The starting design was a 63-residue minibinder that laid its five β-strands against a helical stretch and a neighbouring loop of a DUF6659 family protein from Nitrosopumilus sp.

Target sequence: MAIITSKKIKNFDDICKKILQNKDIRYICILNKMGNLILEKKQNRVKFLLPDKKSRGLYLKLKLESSLIKDFDDELGQLEFIVTYRKKIQMISIPIYGNLVMISVKKNANSRLIANTVLNLFRKIIN

Starting binder sequence: VRVTIYYDADDEVLFIRIDLDDNGRYILIAIDLEPLSSGEHTVPARVLTSDGDIYDGTITYRN

This is the structural model for those sequences.
């Protein structure tokens, strides 16, 4: 029997709502260690760029990417986040205690500032 | 056929990538692998194909 706490899900939901107050953020989701979608929120009037099937494949690939890069944590320090620059958007992946937070932002957004803000918010909740 | 195996010890997930040919066809498998103990284990698994299909299921293995 899987143990899922509704309190943990509510805390994630509240953080995602707060994060989306930044209008440069198009979309945020939280993935579990297997790349399954736990929670997602979209900015008003933003259209999804990928159909659901392709999105689910992307999530598993993002999870693998973060897992592979963590191999160097002992030498390079703990991985904080990955930013992918694309012609239409930027994507941010943030590993948080076995979960992966993925954020889609506008092409011209300050992704480094957004990534650090989001990382700090999730770290406060885990304490 | 090329097979690449990677184990994420922190999350206890085993990843297996099978490159089926040189034309970009592949299978990516993720297995929720529990700590190794003797006996039979049935664990969650996910399979992604290069054409974007995802299958969720279980696998059974013996130590």
């Amino acid at each position: 029997m899987a143990i899922i706490t509704s309190k943990k899900i509510k805390n994630f939901d509240d953080i995602c709502k707060k994060i989306l107050q930044n209008k440069d953020i198009r979309y945020i989701c939280i993935l579990n260690k297997m790349g399954n979608l736990i929670l997602e929120k979209k900015q008003n009037r933003v259209k999804f760029l990928l159909p659901d099937k392709k999105s689910r494949g992307l999530y598993l690939k993002l999870k693998l990417e973060s897992s592979l890069i963590k191999d160097f944590d002992d030498e390079l320090g703990q991985l904080e986040f990955i930013v992918t620059y694309r012609k239409k958007i930027q994507m941010i992946s943030i590993p948080i205690y076995g979960n992966l937070v993925m954020i889609s932002v506008k092409k011209n957004a300050n992704s480094r500032l957004i990534a650090n803000t989001v990382l700090n918010l999730f770290r406060k909740i885990i304490n | 056929v090329r097979v690449t195996i990677y184990y994420d010890a922190d999350d206890e997930v085993l990843f297996i990538r099978i490159d089926l040919d040189d034309n970009g066809r592949y299978i990516l498998i993720a297995i929720d692998l529990e700590p190794l103990s003797s006996g039979e284990h049935t664990v969650p698994a996910r399979v992604l194909t290069s054409d974007g299909d995802i299958y969720d299921g279980t696998i059974t293995y013996r130590n």

The binder's F15, L28 and L48 covered a hydrophobic patch around the target's L60 and L64, while its V13 and R46 met the loop around the target's M34. Around the edges, binder aspartates paired with target lysines. All structures and binding effects here came from model predictions, and experiments might show something different. Each mutant was compared with the reference, meaning the best design up to that point.

P44W was predicted to be deleterious. The proline, on strand 4, had only grazed the target's M34, and with tryptophan the complex could not be modelled reliably. So small a contact explained little, though the bulky indole may have been hard to accommodate.

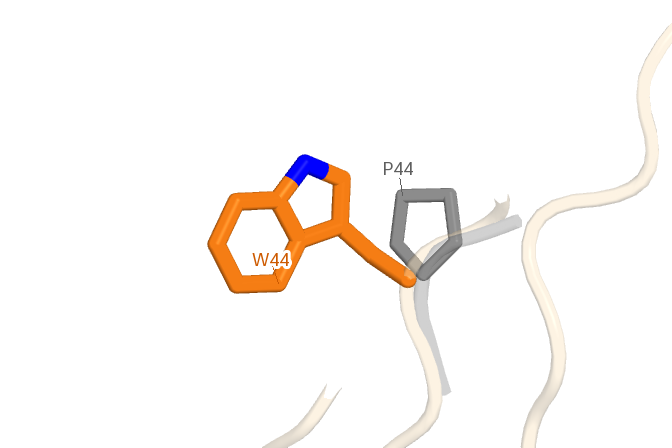
P44W, with no target residue near enough to draw; close-ups show the old side chain in gray, the new in orange and target residues in blue. Throughout, dashed lines are the polar contacts of just the one model drawn; the text follows the consensus of the predictions, so the two can differ.

On strand 2, F15M was predicted to be strongly deleterious. The phenylalanine had rested against the target's L64, and the mutant had no dependable binding mode. Methionine is also hydrophobic, but a flexible chain was perhaps a poor substitute for a flat, rigid ring.

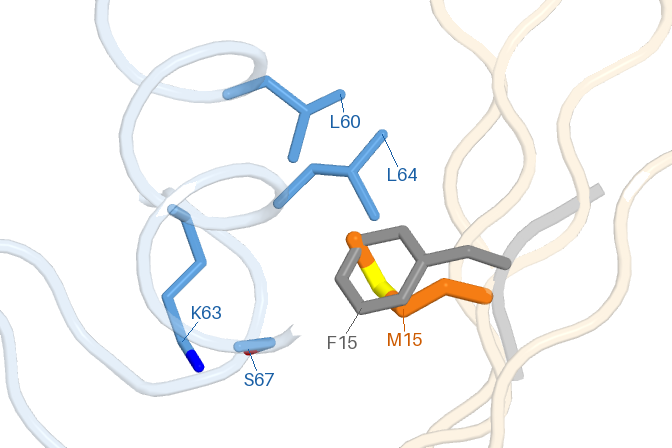
F15M with the target's L60, K63, L64 and S67.

The combination of Y6F, F15N and I31K also came out as strongly deleterious in the prediction, with its placement uncertain. It removed the hydroxyl of Y6, a residue that had hydrogen-bonded to the target's S67 and D71, put an amide where the ring had covered the target's L64, and added a charge at a position just brushing the target's M34. No single replacement could be blamed.

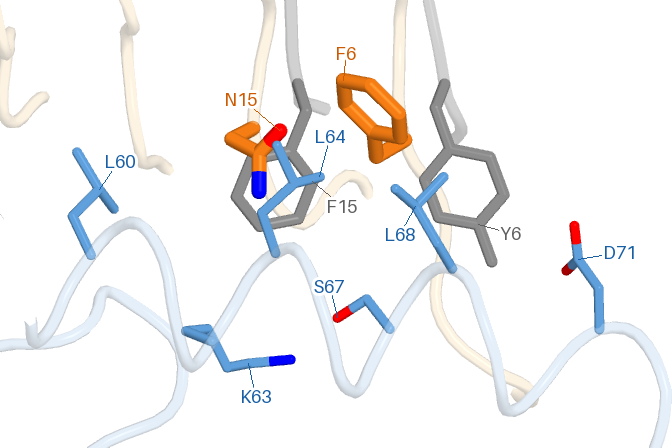
Y6F and F15N, laid onto the earlier design's pose, with the target's L64, S67, L68 and D71.

For R46G, the predicted effect was deleterious. From strand 4, the arginine had hydrogen-bonded to the backbone of the target's M34 and G35 and to N36, while lying against M34 and N36. Glycine has no side chain to do any of that, which plausibly explained why the mutant found no clear position.

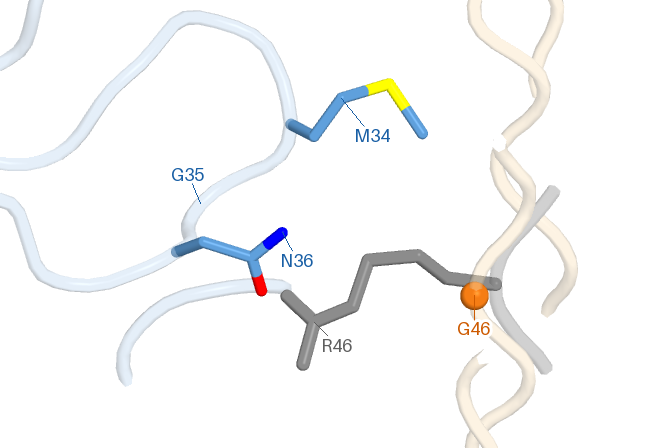
R46G beside the target's M34, G35 and N36.

F15V was predicted to be highly deleterious, and no trustworthy complex emerged. Valine suits a β-strand, but it is short and probably could not cover the target's L64 as the ring had.

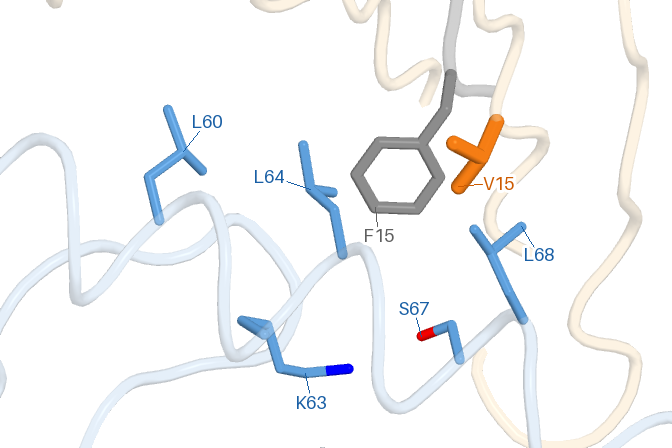
F15V with the target's L60, K63, L64, S67 and L68.

On strand 5, D53Q was predicted to be neutral. The binder's aspartate had formed a salt bridge with the target's K53, whereas glutamine simply lay against that lysine. The charge pair seemed to add little, as is common where water competes for both partners. The aspartate stayed.

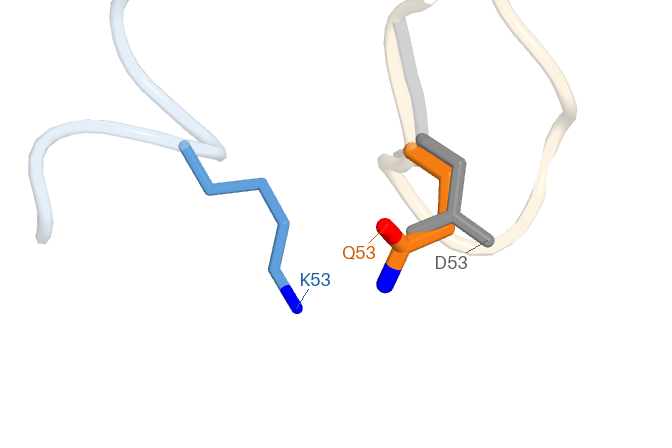
The binder's D53Q next to the target's K53.

The prediction for Y6P was strongly deleterious. The tyrosine, on strand 1, had lain against the target's S67, L68 and D71, hydrogen-bonding to the S67 backbone and to D71. Proline offers no such donor and lacks the backbone NH used in strand pairing, so either loss could have left the docking as uncertain as it was.

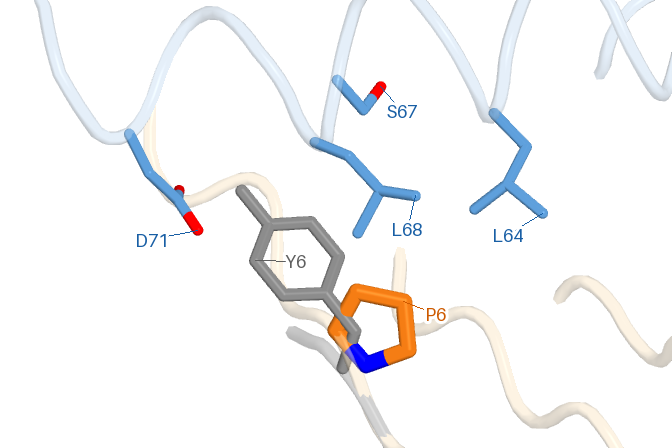
Y6P with the target's L64, S67, L68 and D71.

Further along strand 1, D8T was predicted to be deleterious. The aspartate had formed salt bridges with the target's K63 and K70 and a hydrogen bond with S67, and the mutant lacked a well-defined bound position. Threonine can hydrogen-bond but is uncharged, so a carboxylate probably suited this spot between two lysines better.

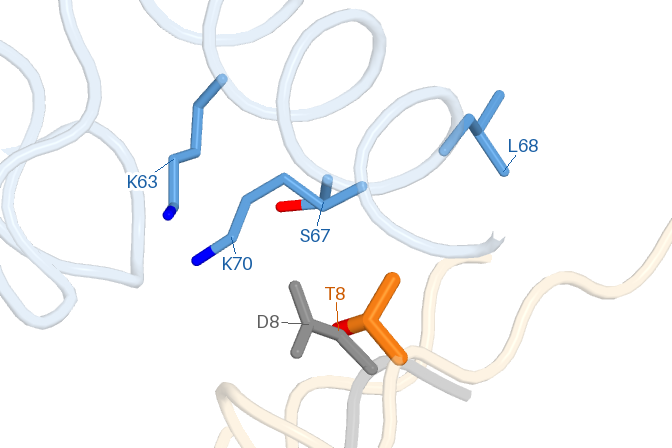
D8T among the target's K63, S67, L68 and K70.

R46F was predicted to be deleterious, again without a reliable arrangement of the two chains. A phenyl ring supplies bulk, but none of the donors with which arginine had held the target's M34, G35 and N36.

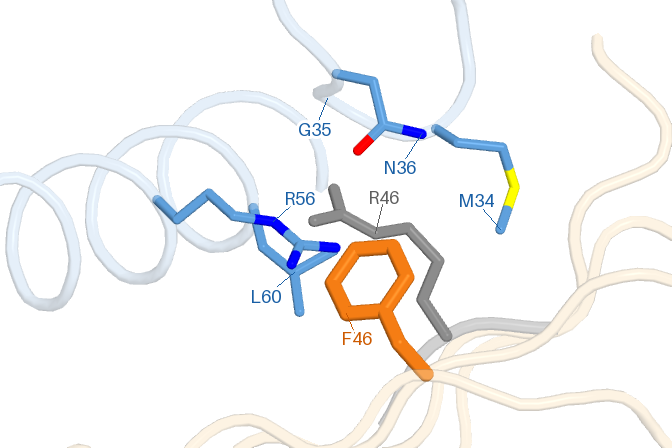
R46F with the target's M34, G35, N36, R56 and L60.

Together, P44I, R46S and L48W were predicted to be strongly deleterious, and the binder could not be placed with confidence. All three sat on strand 4. Serine was probably too short for the arginine's hydrogen bonds, and tryptophan may have crowded the spot where leucine had fitted against the target's G57, L60 and K61. Their effects could not be separated from each other or from that of P44I.

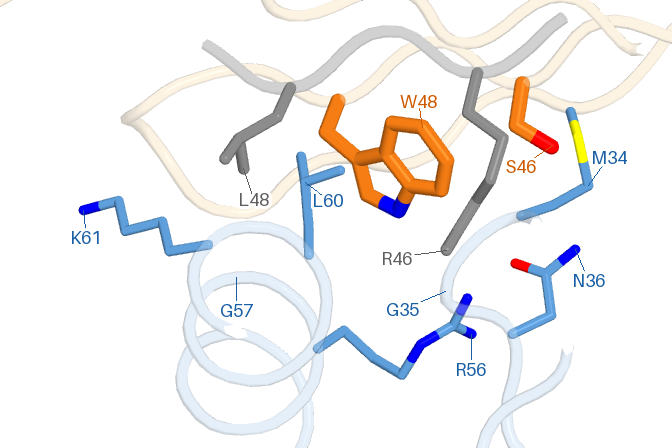
R46S and L48W with the target's M34, G35, N36, G57, L60 and K61.

A mutant carrying Y26Q, A45D and D56S was predicted to be deleterious. The binder's Y26, on strand 3, had hydrogen-bonded to the target's K61, while the other two had made only marginal contact with the target's M34 and N36, respectively. With no credible complex to inspect, the cause remained open.

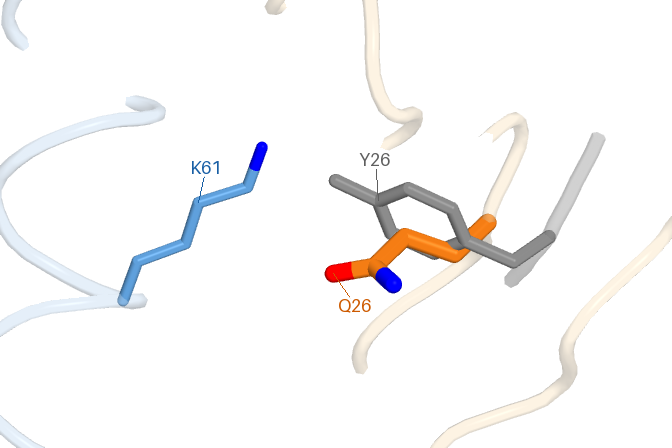
Y26Q beside the target's K61.

F15Y, P35N and G52D in combination were predicted to be beneficial, and this mutant became the reference. Tyrosine kept an aromatic ring on the target's L64, and the binder's loop position 35 made no lasting contact before or after. Where glycine had hardly reached the target's K53, the binder's D52 now lay against K53 and K54 and formed a salt bridge with K54. That was the most visible change, but the gain belonged to the three together.

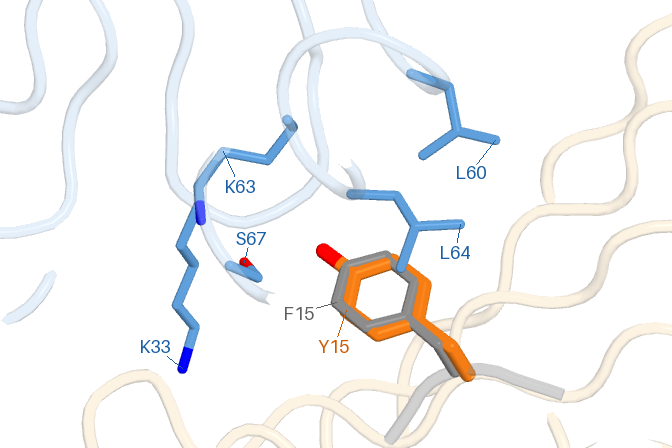
F15Y with the target's K33, L60, K63, L64 and S67.

Y6H was predicted to be beneficial and was carried forward. Histidine still lay against the target's S67 and L68 and hydrogen-bonded to S67, but the tyrosine's contacts with D71 were gone. A smaller polar ring may have fitted this part of the helix better, and reaching the target's D71 appeared unnecessary.

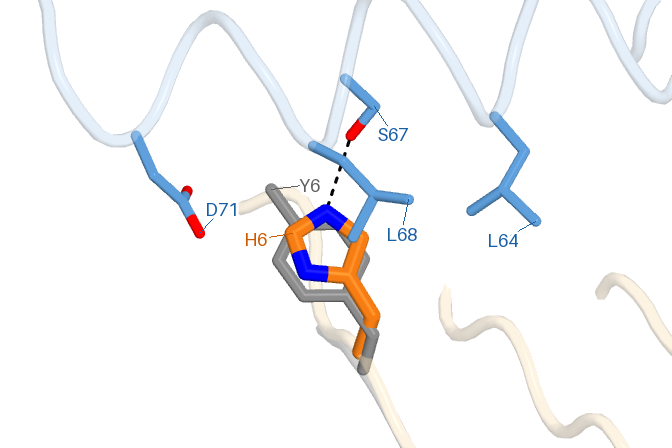
Y6H against the target's L64, S67, L68 and D71.

Against this reference, Y15S was predicted to be deleterious. Serine still touched the target's L64, but the binder's L28 lost contact with the target's L60. The binder's H6 traded its hydrogen bond to the target's S67 for contact and a hydrogen bond with D71, and the binder's D11 picked up a salt bridge to the target's K70. The ring had probably helped seat the sheet on the hydrophobic patch, and the new polar contacts did not compensate.

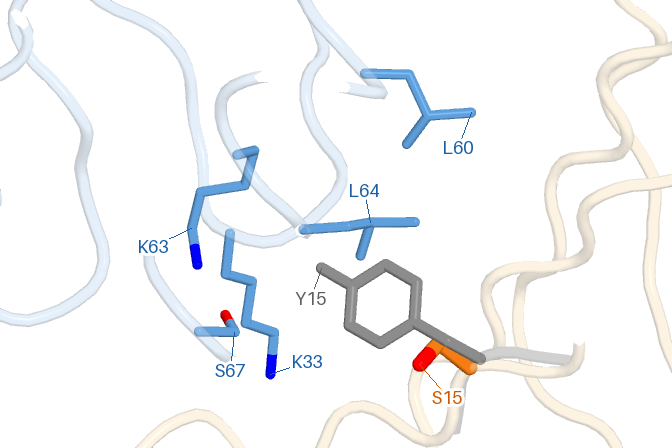
Y15S with the target's K33, L60, K63, L64 and S67.

I54L, on strand 5, was predicted to be beneficial and joined the reference. Both side chains lay against the target's R56, so the contacts did not account for the gain. Leucine's different branching may have matched that arginine a little more closely.

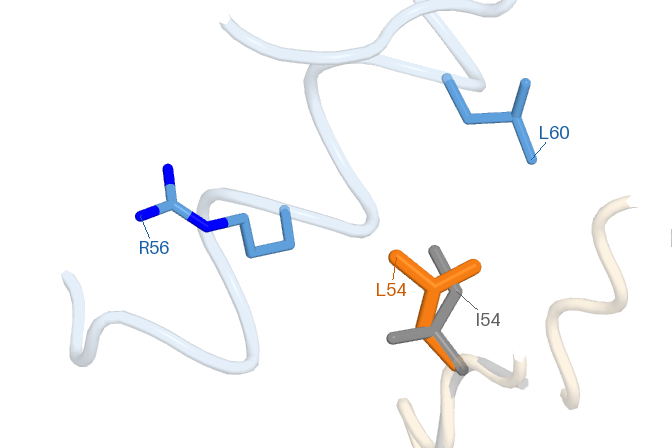
The binder's I54L near the target's R56 and L60.

The charge reversal E12K, on strand 2, was predicted to be beneficial, and it too was kept. Neither residue made steady contact with the target, but the binder's E34 gained a salt bridge to the target's K33. The effect was presumably indirect, perhaps through a shift in the binder's local charge balance.

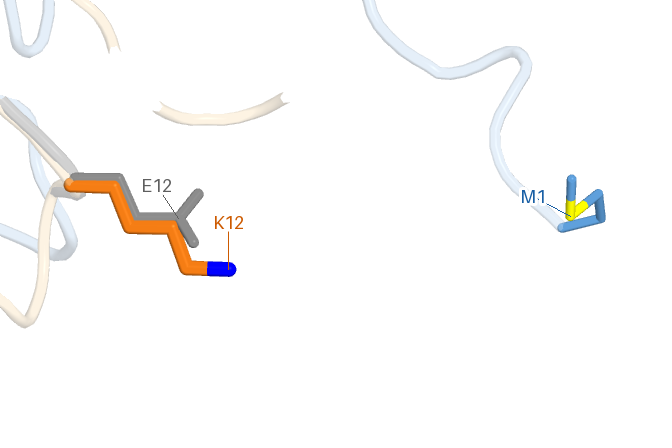
E12K with the target's M1.

For D52N, the prediction was neutral, so the aspartate remained. Asparagine stayed against the target's K53 but lost the salt bridge to K54. This suggested that the negative charge had not been the main reason for the earlier gain that came with G52D.

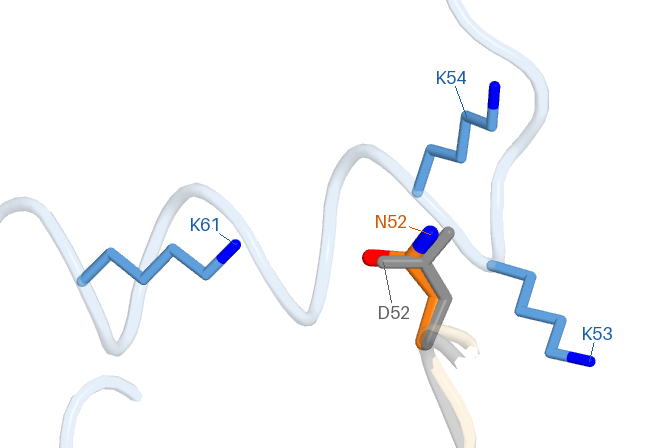
D52N with the target's K53, K54 and K61.

R46L was predicted to be deleterious. Leucine kept contact with the target's M34 but lost the hydrogen bonds to M34, G35 and N36, and a new salt bridge between the binder's D56 and the target's R56 did not make up for it. As with glycine and phenylalanine, the likely problem was the missing guanidinium group.

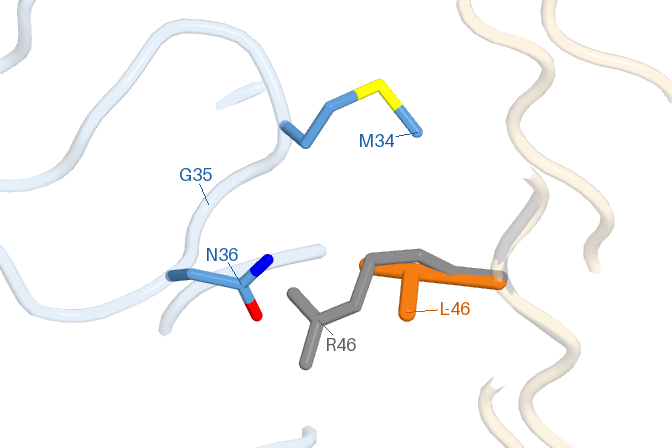
R46L beside the target's M34, G35 and N36.

The best design overall carried Y6H, E12K, F15Y, P35N, G52D and I54L. It was predicted to be far better than the start, with a confidently modelled interface.

Final binder sequence: VRVTIHYDADDKVLYIRIDLDDNGRYILIAIDLENLSSGEHTVPARVLTSDDDLYDGTITYRN

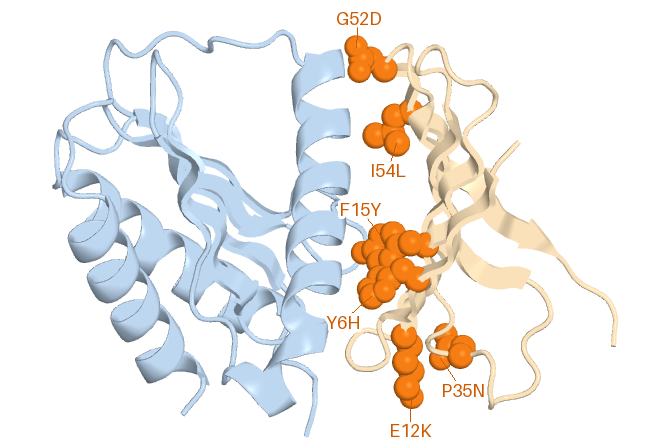
The final complex, with the target in pale blue, the binder in pale orange and the side chains that differ from the start as orange spheres.

For this target, the predictions favored a hydrophobic centre with a few well-placed polar groups around it. The centre was an aromatic ring at binder position 15 on the target's L64, supported by the binder's L28 and L48 around the target's L60. They also favored arginine at 46 to hydrogen-bond with the target's M34–N36 loop, aspartate at 8 near the target's K63, S67 and K70, and histidine at 6 on the target's S67 and L68. Leucine at 54, against the target's R56, and lysine at 12, with no steady contact, were preferred for less clear reasons.

Binder positions 52 and 53 each tolerated a neutral amide, so not every target lysine needed a charged partner. The replacements the predictions disfavored were non-aromatic residues at 15, side chains without hydrogen-bond donors at 46, proline at 6, threonine at 8 and tryptophan at 44.